# Nanobody design against a Bacillota acetyltransferase-like protein

The target is a GCN5-related N-acetyltransferase 5-like domain-containing protein from Bacillota.

Target sequence: MLISYLFDNLKVEKIILDTNINNTRAQHVYEKLGFKKIATRINSFKNQLGVFQSSIDYELINNDFLI

Starting nanobody, numbered sequentially rather than by an antibody scheme: QVQLVESGGGLAKPGGSLRLSCVATGTIFSIPLMGWYRQAPGKDRELVAEITDGRTTKYADSVKGRFTISRDDAKNAVYLQMSDLKSEDTAVYYCNIADRIPLPDGSMYLFYWGQGTRVTVSS

In silico complex, binder last:
């Protein structure tokens, strides 16, 4: 699984994924994988057509990563 | 694999100065955010300073005006110039970077920490 590789082999401490608020499939997948929603950014960027877009940040922390 | 190596810590007297350096090595796509955190004994880790690839900075109130963060993108390095050091600045200082990997419909940010460099400020 990619997440396990990142945590165990590449020693990543934390992963943040962002996606468009309209991408409900990605949001569902991230939540099922254990990511927690940590922020919603309304009208935070524009697409190539100049239309405002909103994003959601999801976080997953490597509980075995100790500093 | 990405590795962060901090240096420049040590012992300082009140009013003194230290310069911390952190160099990221390994396979890195891009670094939109670099920063320094610190953890004093018995306290939670706190943000000290951060700097974006656009050079926007943010500082903790307790260090504003005394510390300056900078970055060198050619070296994948971030620096913390600490001046007018105080005993409350005593802590282990950790470098932190985010590696941003674009995805078809978003981004993935992978966060890496250094092992820390100790700063002790005492008379």
């Amino acid at each position: 699984m990619l997440i396990s590789y990142l945590f165990d082999n590449l020693k990543v401490e934390k992963i943040i994924l962002d996606t468009n608020i309209n991408n409900t499939r990605a949001q569902h997948v991230y939540e099922k994988l254990g990511f927690k929603k940590i922020a919603t950014r309304i009208n935070s960027f524009k697409n190539q057509l100049g239309v405002f877009q909103s994003s959601i940040d999801y976080e997953l922390i490597n509980n075995d990563f100790l500093i | 694999q990405v590795q962060l190596v901090e240096s420049g810590g040590g012992l300082a007297k009140p009013g003194g100065s230290l310069r911390l350096s952190c160099v990221a090595t390994g396979t890195i796509f891009s670094i939109p955010l670099m920063g320094w955190y610190r953890q004093a004994p018995g306290k939670d880790r706190e943000l000290v300073a951060e700097i974006t690839d656009g050079r926007t900075t943010k500082y903790a109130d307790s260090v504003k005006g005394r510390f300056t963060i900078s970055r060198d993108d050619a070296k994948n390095a971030v620096y913390l110039q600490m001046s007018d050091l105080k005993s409350e600045d005593t802590a282990v200082y950790y470098c932190n970077i985010a590696d941003r990997i674009p995805l078809p419909d978003g981004s993935m940010y992978l966060f890496y920490w250094g092992q820390g460099t100790r700063v002790t400020v005492s008379s």

All structures here are computer models, and every effect on binding is predicted from them rather than measured.

## CDR3 and the target strand

The first variant puts arginine in place of the binder's Leu110 and isoleucine in place of Phe111. Leu110 rests against target Leu6, Val12 and Ile15, while Phe111 pairs its backbone with target Glu13 and Lys14 and lies against Lys14 and Ile16. Predicted binding is sharply reduced, and no reliable pose emerges. A charge among hydrophobic residues and the loss of an aromatic ring are both plausible causes.

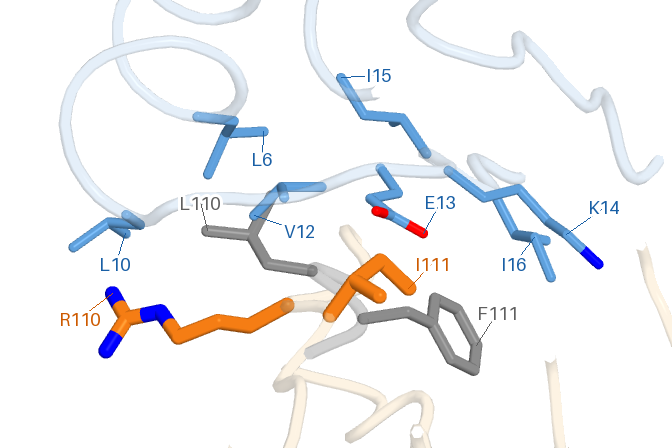
Arginine at 110 and isoleucine at 111 near target Leu6, Val12, Lys14 and Ile16, with old side chains gray, new ones orange and target residues blue. Dashes in these pictures mark polar contacts in a single prediction; the text goes by what most predictions agree on, which may be fewer bonds.

Next comes glutamate in place of the binder's Gly106, which only grazes target Asp18. Predicted binding is essentially unchanged. Glu106 hydrogen-bonds to target Thr19 and Tyr30, but its neighbors Asp105 and Ser107 give up hydrogen bonds, so the gains and losses probably cancel.

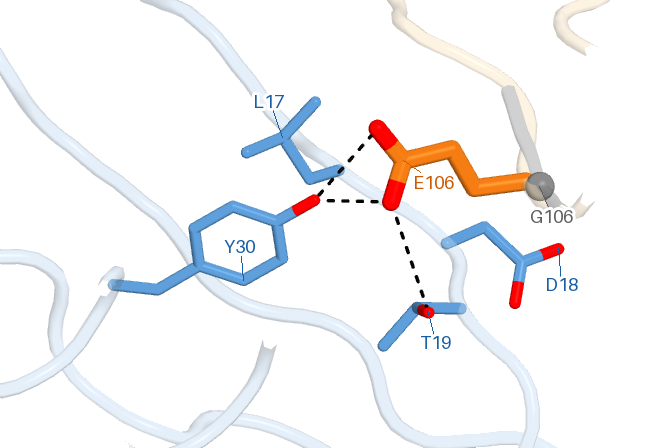
Glutamate at 106 with target Asp18, Thr19 and Tyr30.

Asparagine now goes in place of Tyr109, which pairs with and leans on target Ile16, and phenylalanine in place of Leu110, the partner of target Leu6, Val12 and Ile15. The variant ranks about level with the incumbent, the best design so far. Asn109 keeps the backbone pairing and adds a hydrogen bond, while Phe110 covers the same three residues. Both sites appear to tolerate changes that preserve their roles.

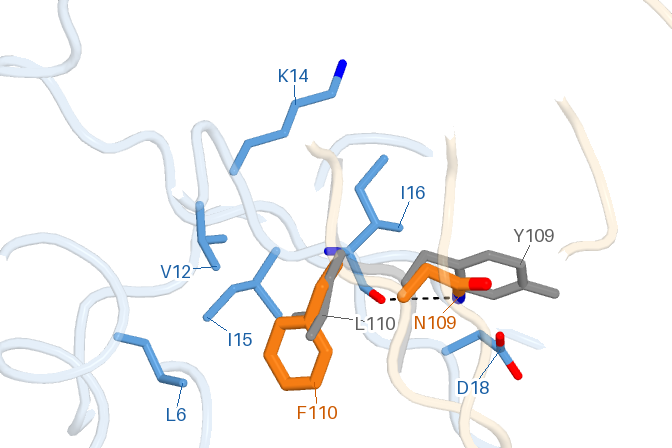
Asparagine at 109 and phenylalanine at 110 with target Leu6, Val12, Ile15 and Ile16.

Another variant has glycine in place of both Ser30, a CDR1 residue without lasting target contact, and Tyr109, the partner of target Ile16. It ranks worse, and its placement is uncertain. Glycine's flexibility may loosen the paired strand at 109, though the CDR1 edit could contribute.

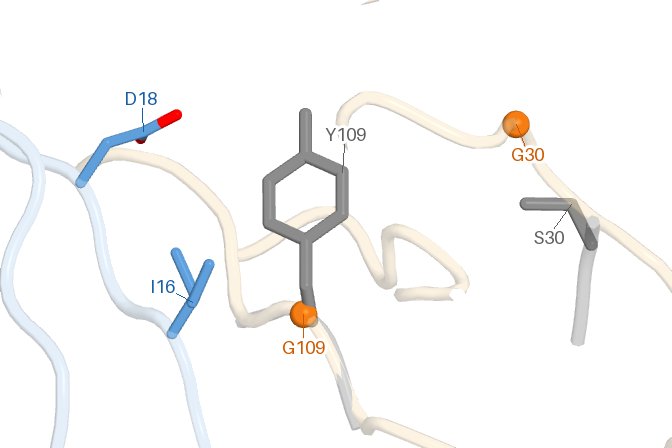
The glycine edits at 109 and 30, with target Ile16 and Asp18.

Three edits follow together: valine in place of Leu103, phenylalanine in place of Gly106 and leucine in place of Phe111. The first two old residues brush target Leu17 and Asp18 respectively, and Phe111 lies across target Lys14 and Ile16. Predicted binding is greatly reduced, with no dependable pose. Losing the ring at 111 is again a suspect, but so is new bulk at 106.

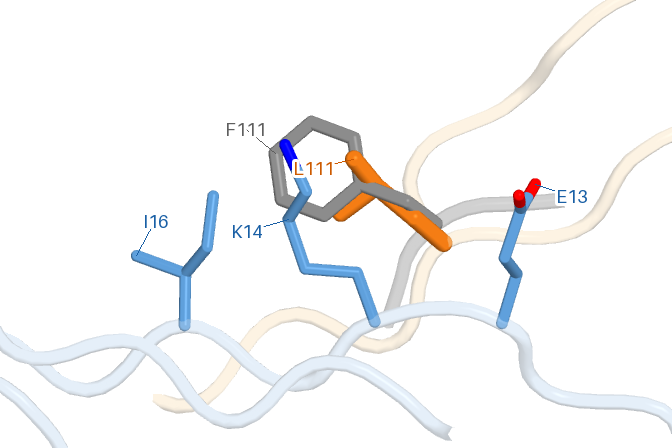
Leucine at 111 with target Glu13, Lys14 and Ile16.

A single edit puts isoleucine in place of Met108, which nestles against target Ile15 and Leu17. The variant ranks worse and cannot be placed with confidence. Both side chains are hydrophobic, so shape probably matters: flexible, unbranched methionine may fit where isoleucine, branched near the backbone, does not.

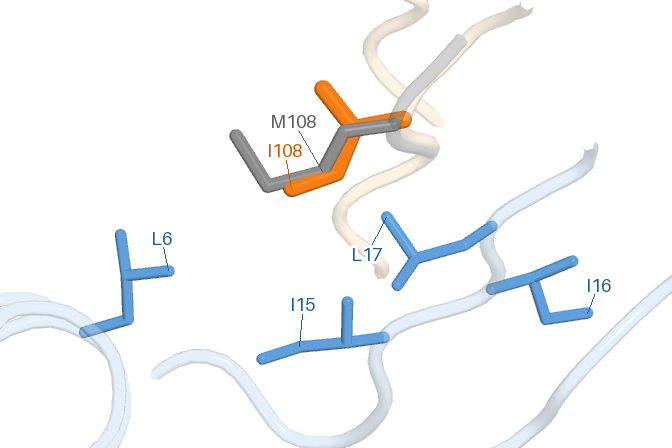
Isoleucine at 108 with target Leu6, Ile15 and Leu17.

## The CDR3 tip and its flanks

Serine goes in place of the binder's Asp105, which hydrogen-bonds to target Asn23 and, through its backbone, to Thr19. Predicted binding is greatly improved, and this variant becomes the incumbent. Ser105 keeps the Thr19 bond and trades Asn23 for target Tyr30. A small hydroxyl may suit that spot in this version of the loop, although the exchange hardly explains so large a gain.

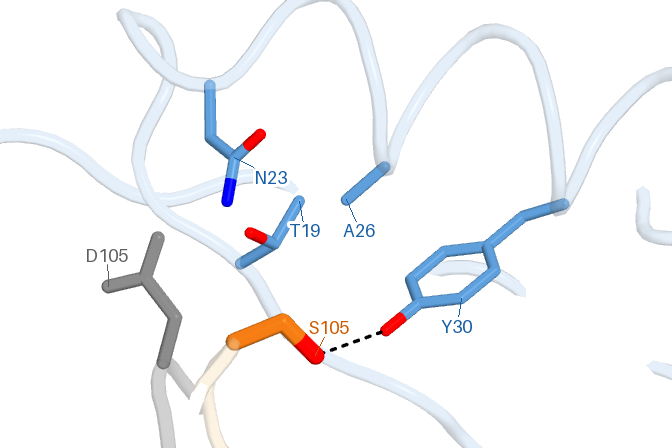
Serine at 105 with target Thr19, Asn23 and Tyr30.

The next variant adds histidine in place of Phe29, which has no persistent target contact, and arginine in place of Tyr109, beside target Ile16. It ranks better, and both edits are carried forward. Arg109 retains the Ile16 contacts and forms a salt bridge with target Asp57, despite the like charge of nearby target Arg41. Binder Ser107 also gains a hydrogen bond to Asp18. Since His29 stays clear of the target, the bridge is the likelier explanation, but it is not tested alone.

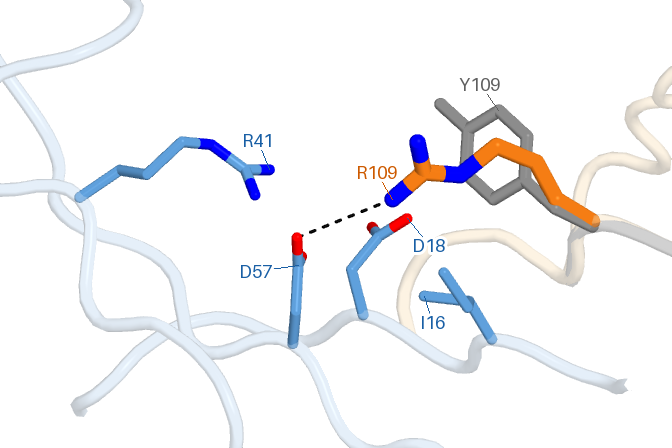
Arginine at 109 with target Ile16, Arg41 and Asp57.

Asparagine in place of Arg100 is combined with methionine in place of Gly106; both old residues just reach target Asp18. This variant ranks far worse. Asn100 has no regular partner, and Met106 meets target Leu17 and Tyr30 while Ser105 loses its Tyr30 bond. Crowding at the tip, or removal of a positive charge near Asp18, may outweigh the added packing.

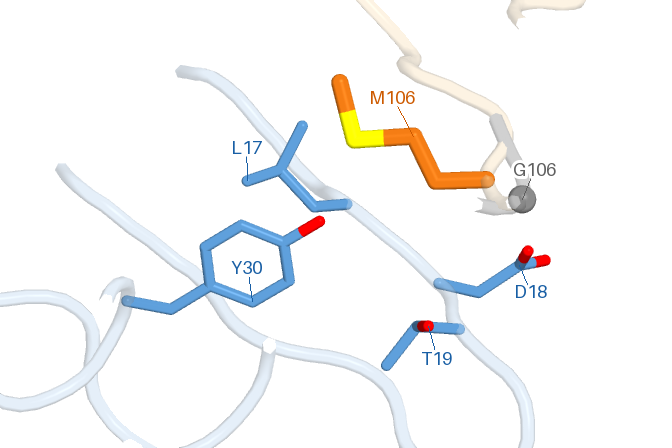
Methionine at 106 with target Leu17, Asp18 and Tyr30.

Glutamine then goes in place of Arg109, which bridges to target Asp57, and glutamate in place of Leu110, on the patch formed by target Leu6, Val12 and Ile15. Predicted binding is heavily reduced. Gln109 keeps only the backbone pairing, and Glu110 loses Ile15 while staying against Leu6 and Val12. Breaking a salt bridge and pressing a carboxylate onto nonpolar surface are both likely to be costly.

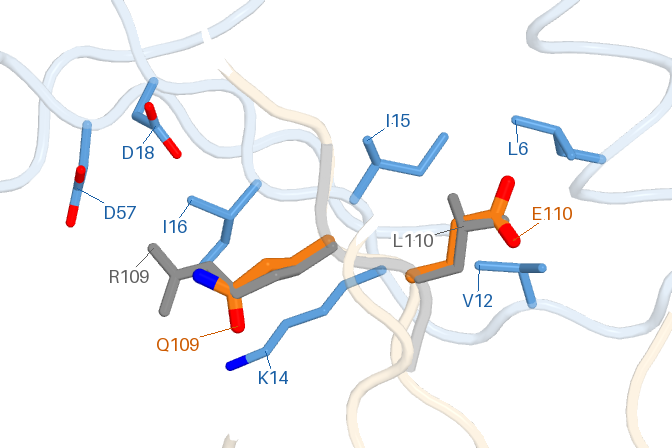
Glutamine at 109 and glutamate at 110 with target Leu6, Val12, Ile16 and Asp57.

Consider tyrosine in place of Arg100, at the edge of target Asp18, with tryptophan in place of Leu103, which skims target Leu17 and Tyr30. The pair ranks far below the incumbent. Tyr100 finds no stable contact, while Trp103 settles against Leu17. These contacts leave the size of the drop unexplained, though both variants lacking Arg100 fare badly.

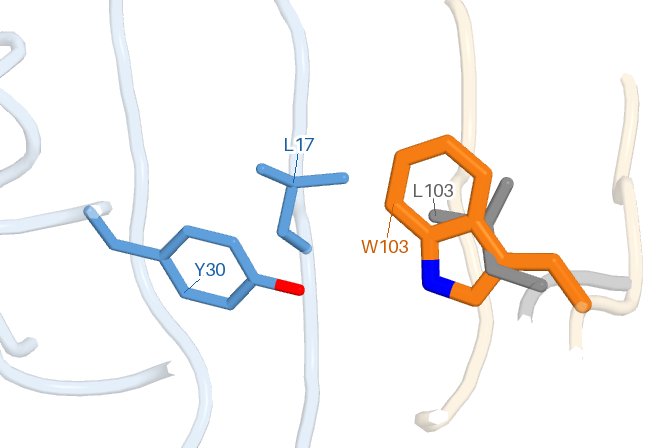
Tryptophan at 103 with target Leu17 and Tyr30.

Lysine in place of that same Leu103 comes with aspartate in place of Leu110, which covers target Leu6, Val12 and Ile15. Predicted binding is much reduced, and the model offers no trustworthy pose. Every variant with a charge at 110 has suffered, consistent with a hydrophobic site, although each carries a second edit.

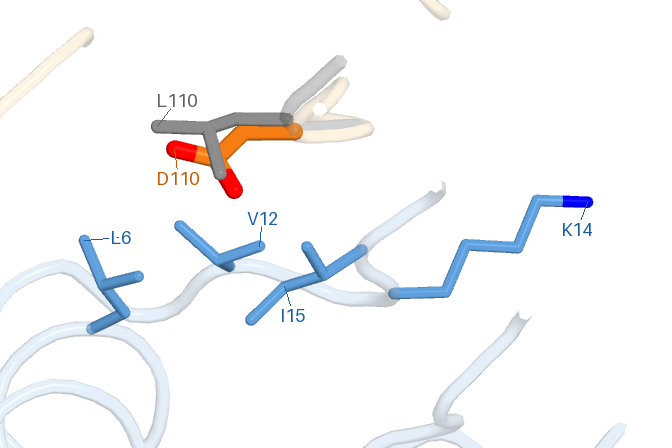
Aspartate at 110 near target Leu6, Val12 and Ile15, with the variant laid onto the earlier design's pose.

## The base of CDR3 and its strand contacts

Methionine goes in place of Asn96, aspartate in place of Ser105 and valine in place of Tyr112. Beforehand, Asn96 brushes target Glu13, Ser105 bonds to target Thr19 and Tyr30, and Tyr112 leans on target Val12. The variant ranks better and becomes the incumbent.

Met96 makes no consistent contact, Asp105 recovers target Asn23, and Val112 only lightly meets target Lys11 and Val12. The framework gains more: Arg45 forms a salt bridge with target Glu13, Tyr94 contacts target Ile67, and Trp113 pairs its backbone with target Lys11. A smaller residue at 112 may let the framework approach. No edit can be credited separately, but serine at 105 is evidently not required.

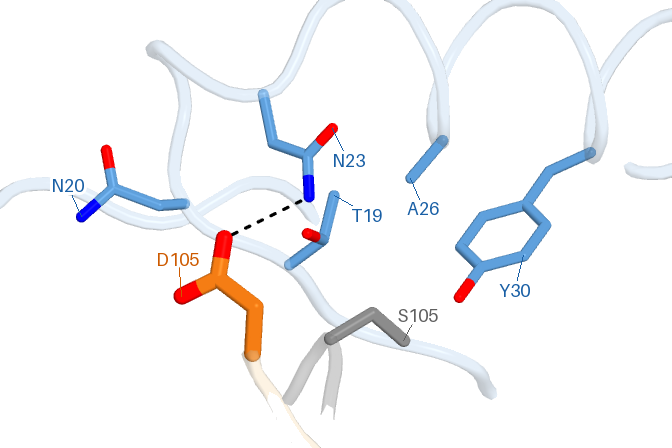
Aspartate at 105 with target Thr19, Asn23 and Tyr30.

The following variant has histidine in place of Ser107, serine in place of Phe111 and aspartate in place of Val112. Ser107 makes backbone and side-chain hydrogen bonds to target Asp18, Phe111 holds target Glu13, Lys14 and Ile16, and Val112 skirts target Lys11 and Val12. It ranks far worse and adopts a different pose. His107 now lies against target Lys14, Ser111 grazes Tyr30, and Asp112 bonds to Thr19 and Tyr30. These new contacts apparently cannot replace the lost strand pairing.

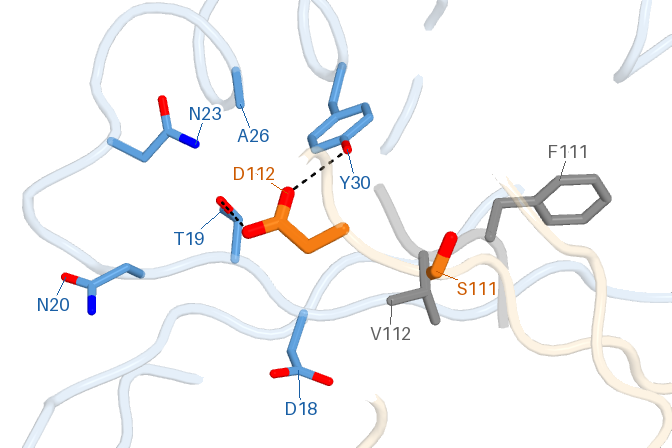
Serine at 111 and aspartate at 112 with target Asp18, Thr19 and Tyr30, with the old binder laid onto the new pose.

Glycine in place of Ser107, the partner of target Asp18, is paired with isoleucine in place of Leu110, which by now touches target Leu6 and Ile15. Predicted binding is improved, and both edits are kept. Gly107 preserves the backbone bonds to Asp18, and Ile110 contacts Leu6 and Val12. Binder Gln1 and Val2 gain hydrogen bonds to target Asn9, while Gln1 leaves target Leu10 and Arg109 loses its side-chain contact with Ile16. The nanobody may be seated a little differently.

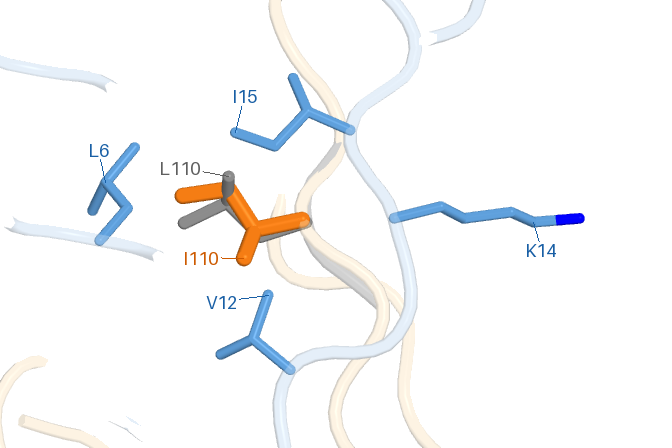
Isoleucine at 110 with target Leu6, Val12 and Ile15.

Leucine in place of Ile110, which sits against target Leu6 and Val12, then reverses one of those edits. The variant ranks worse. Leu110 swaps Val12 for Ile15 and Arg109 regains its packing against Ile16, but the bonds to target Asn9 vanish. This isolates a benefit of isoleucine in this background, perhaps because its shape positions the binder's N-terminus.

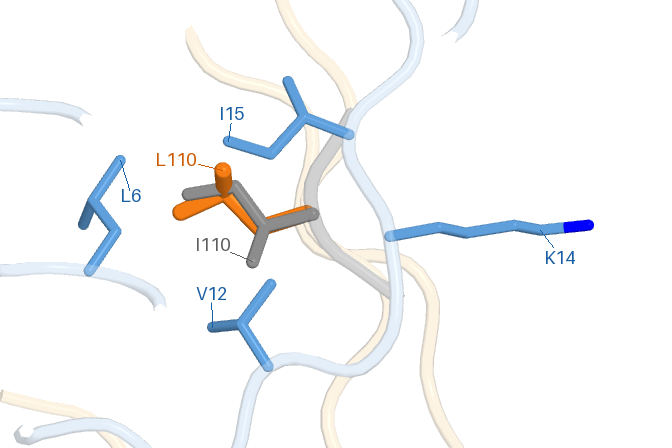
Leucine at 110 with target Leu6, Val12 and Ile15.

## The turn beside target Asp18

Proline goes in place of the binder's Gly106, which is only in glancing contact with target Asp18. Predicted binding is severely reduced, and no convincing pose is found. Glutamate was tolerated here earlier, so the likely problem is proline's constrained backbone and missing amide hydrogen rather than the mere presence of a side chain.

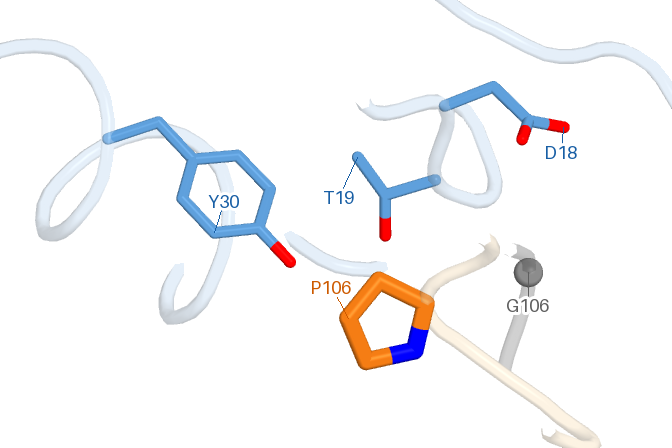
Proline at 106 with target Asp18, Thr19 and Tyr30.

Tyrosine in place of Gly106 and leucine in place of Gly107, both beside target Asp18, accompany tyrosine in place of Arg109, the partner of target Asp57. This combination ranks far worse. Tyr106 contacts target Leu17, Thr19 and Tyr30, and Tyr109 rests on Ile16. However, the Asp57 salt bridge disappears, as do one between binder Arg100 and Asp18, a backbone bond from 107 to Asp18, and Asp105's bond to Asn23. The extra hydrophobic contact probably fails to repay these polar losses.

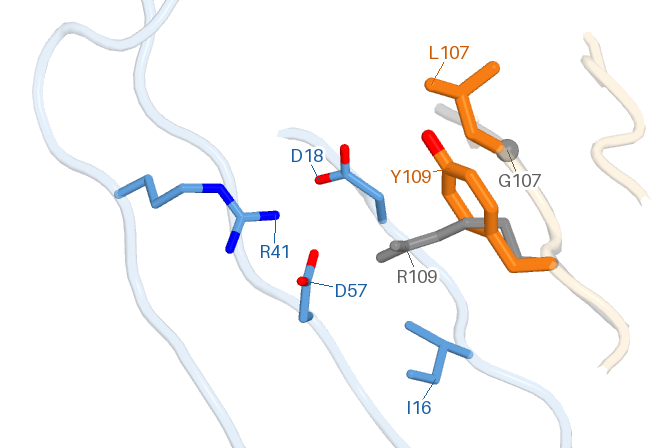
Tyrosine at 109 and leucine at 107 with target Ile16, Asp18, Arg41 and Asp57.

## The whole interface

The best design is the variant that introduced Gly107 and Ile110. It also carries His29, Met96, Arg109 and Val112, with Asp105 restored. It ranks far better than the start, and its interface is predicted with confidence.

Final sequence: QVQLVESGGGLAKPGGSLRLSCVATGTIHSIPLMGWYRQAPGKDRELVAEITDGRTTKYADSVKGRFTISRDDAKNAVYLQMSDLKSEDTAVYYCMIADRIPLPDGGMRIFVWGQGTRVTVSS

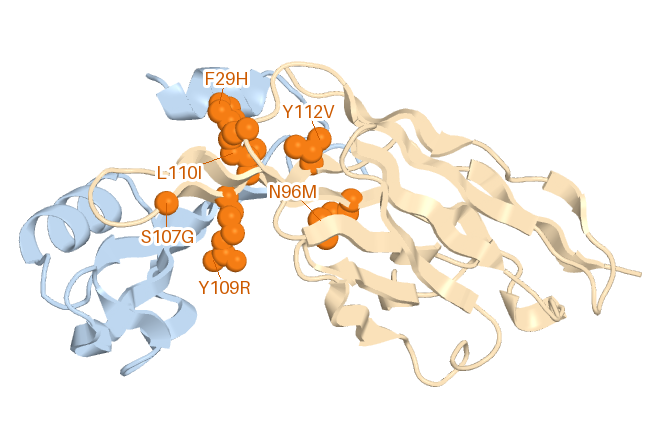
The final complex, with the target pale blue, the binder pale orange and side chains that differ from the start as orange spheres.

The predictions favor a CDR3 that pairs with the target's strand from Glu13 to Asp18, using the backbones of binder residues 107, 109 and 111. Along it, they favor flexible methionine at 108 against target Leu6, Ile15 and Leu17, and a hydrophobic residue at 110, preferably isoleucine, against Leu6 and Val12. Phenylalanine at 111 covers target Lys14 and Ile16, and every variant replacing it ranks far worse, though always with other edits.

Around this core, the favored designs have arginine at 109 for target Asp57, arginine at 100 for target Asp18, and aspartate or serine at 105 near target Thr19. Small residues at 106 and 107 and valine at 112 are also present in the best design. Its framework extends the interface, with Gln1 and Val2 at target Asn9 and Trp113 at target Lys11, Glu13 and Phe65.

The predictions argue against proline at 106 and isoleucine at 108, each tested alone. On the weaker evidence of combined edits, they also disfavor charge at 110, glycine at 109 and bulky hydrophobic additions at the loop's tip.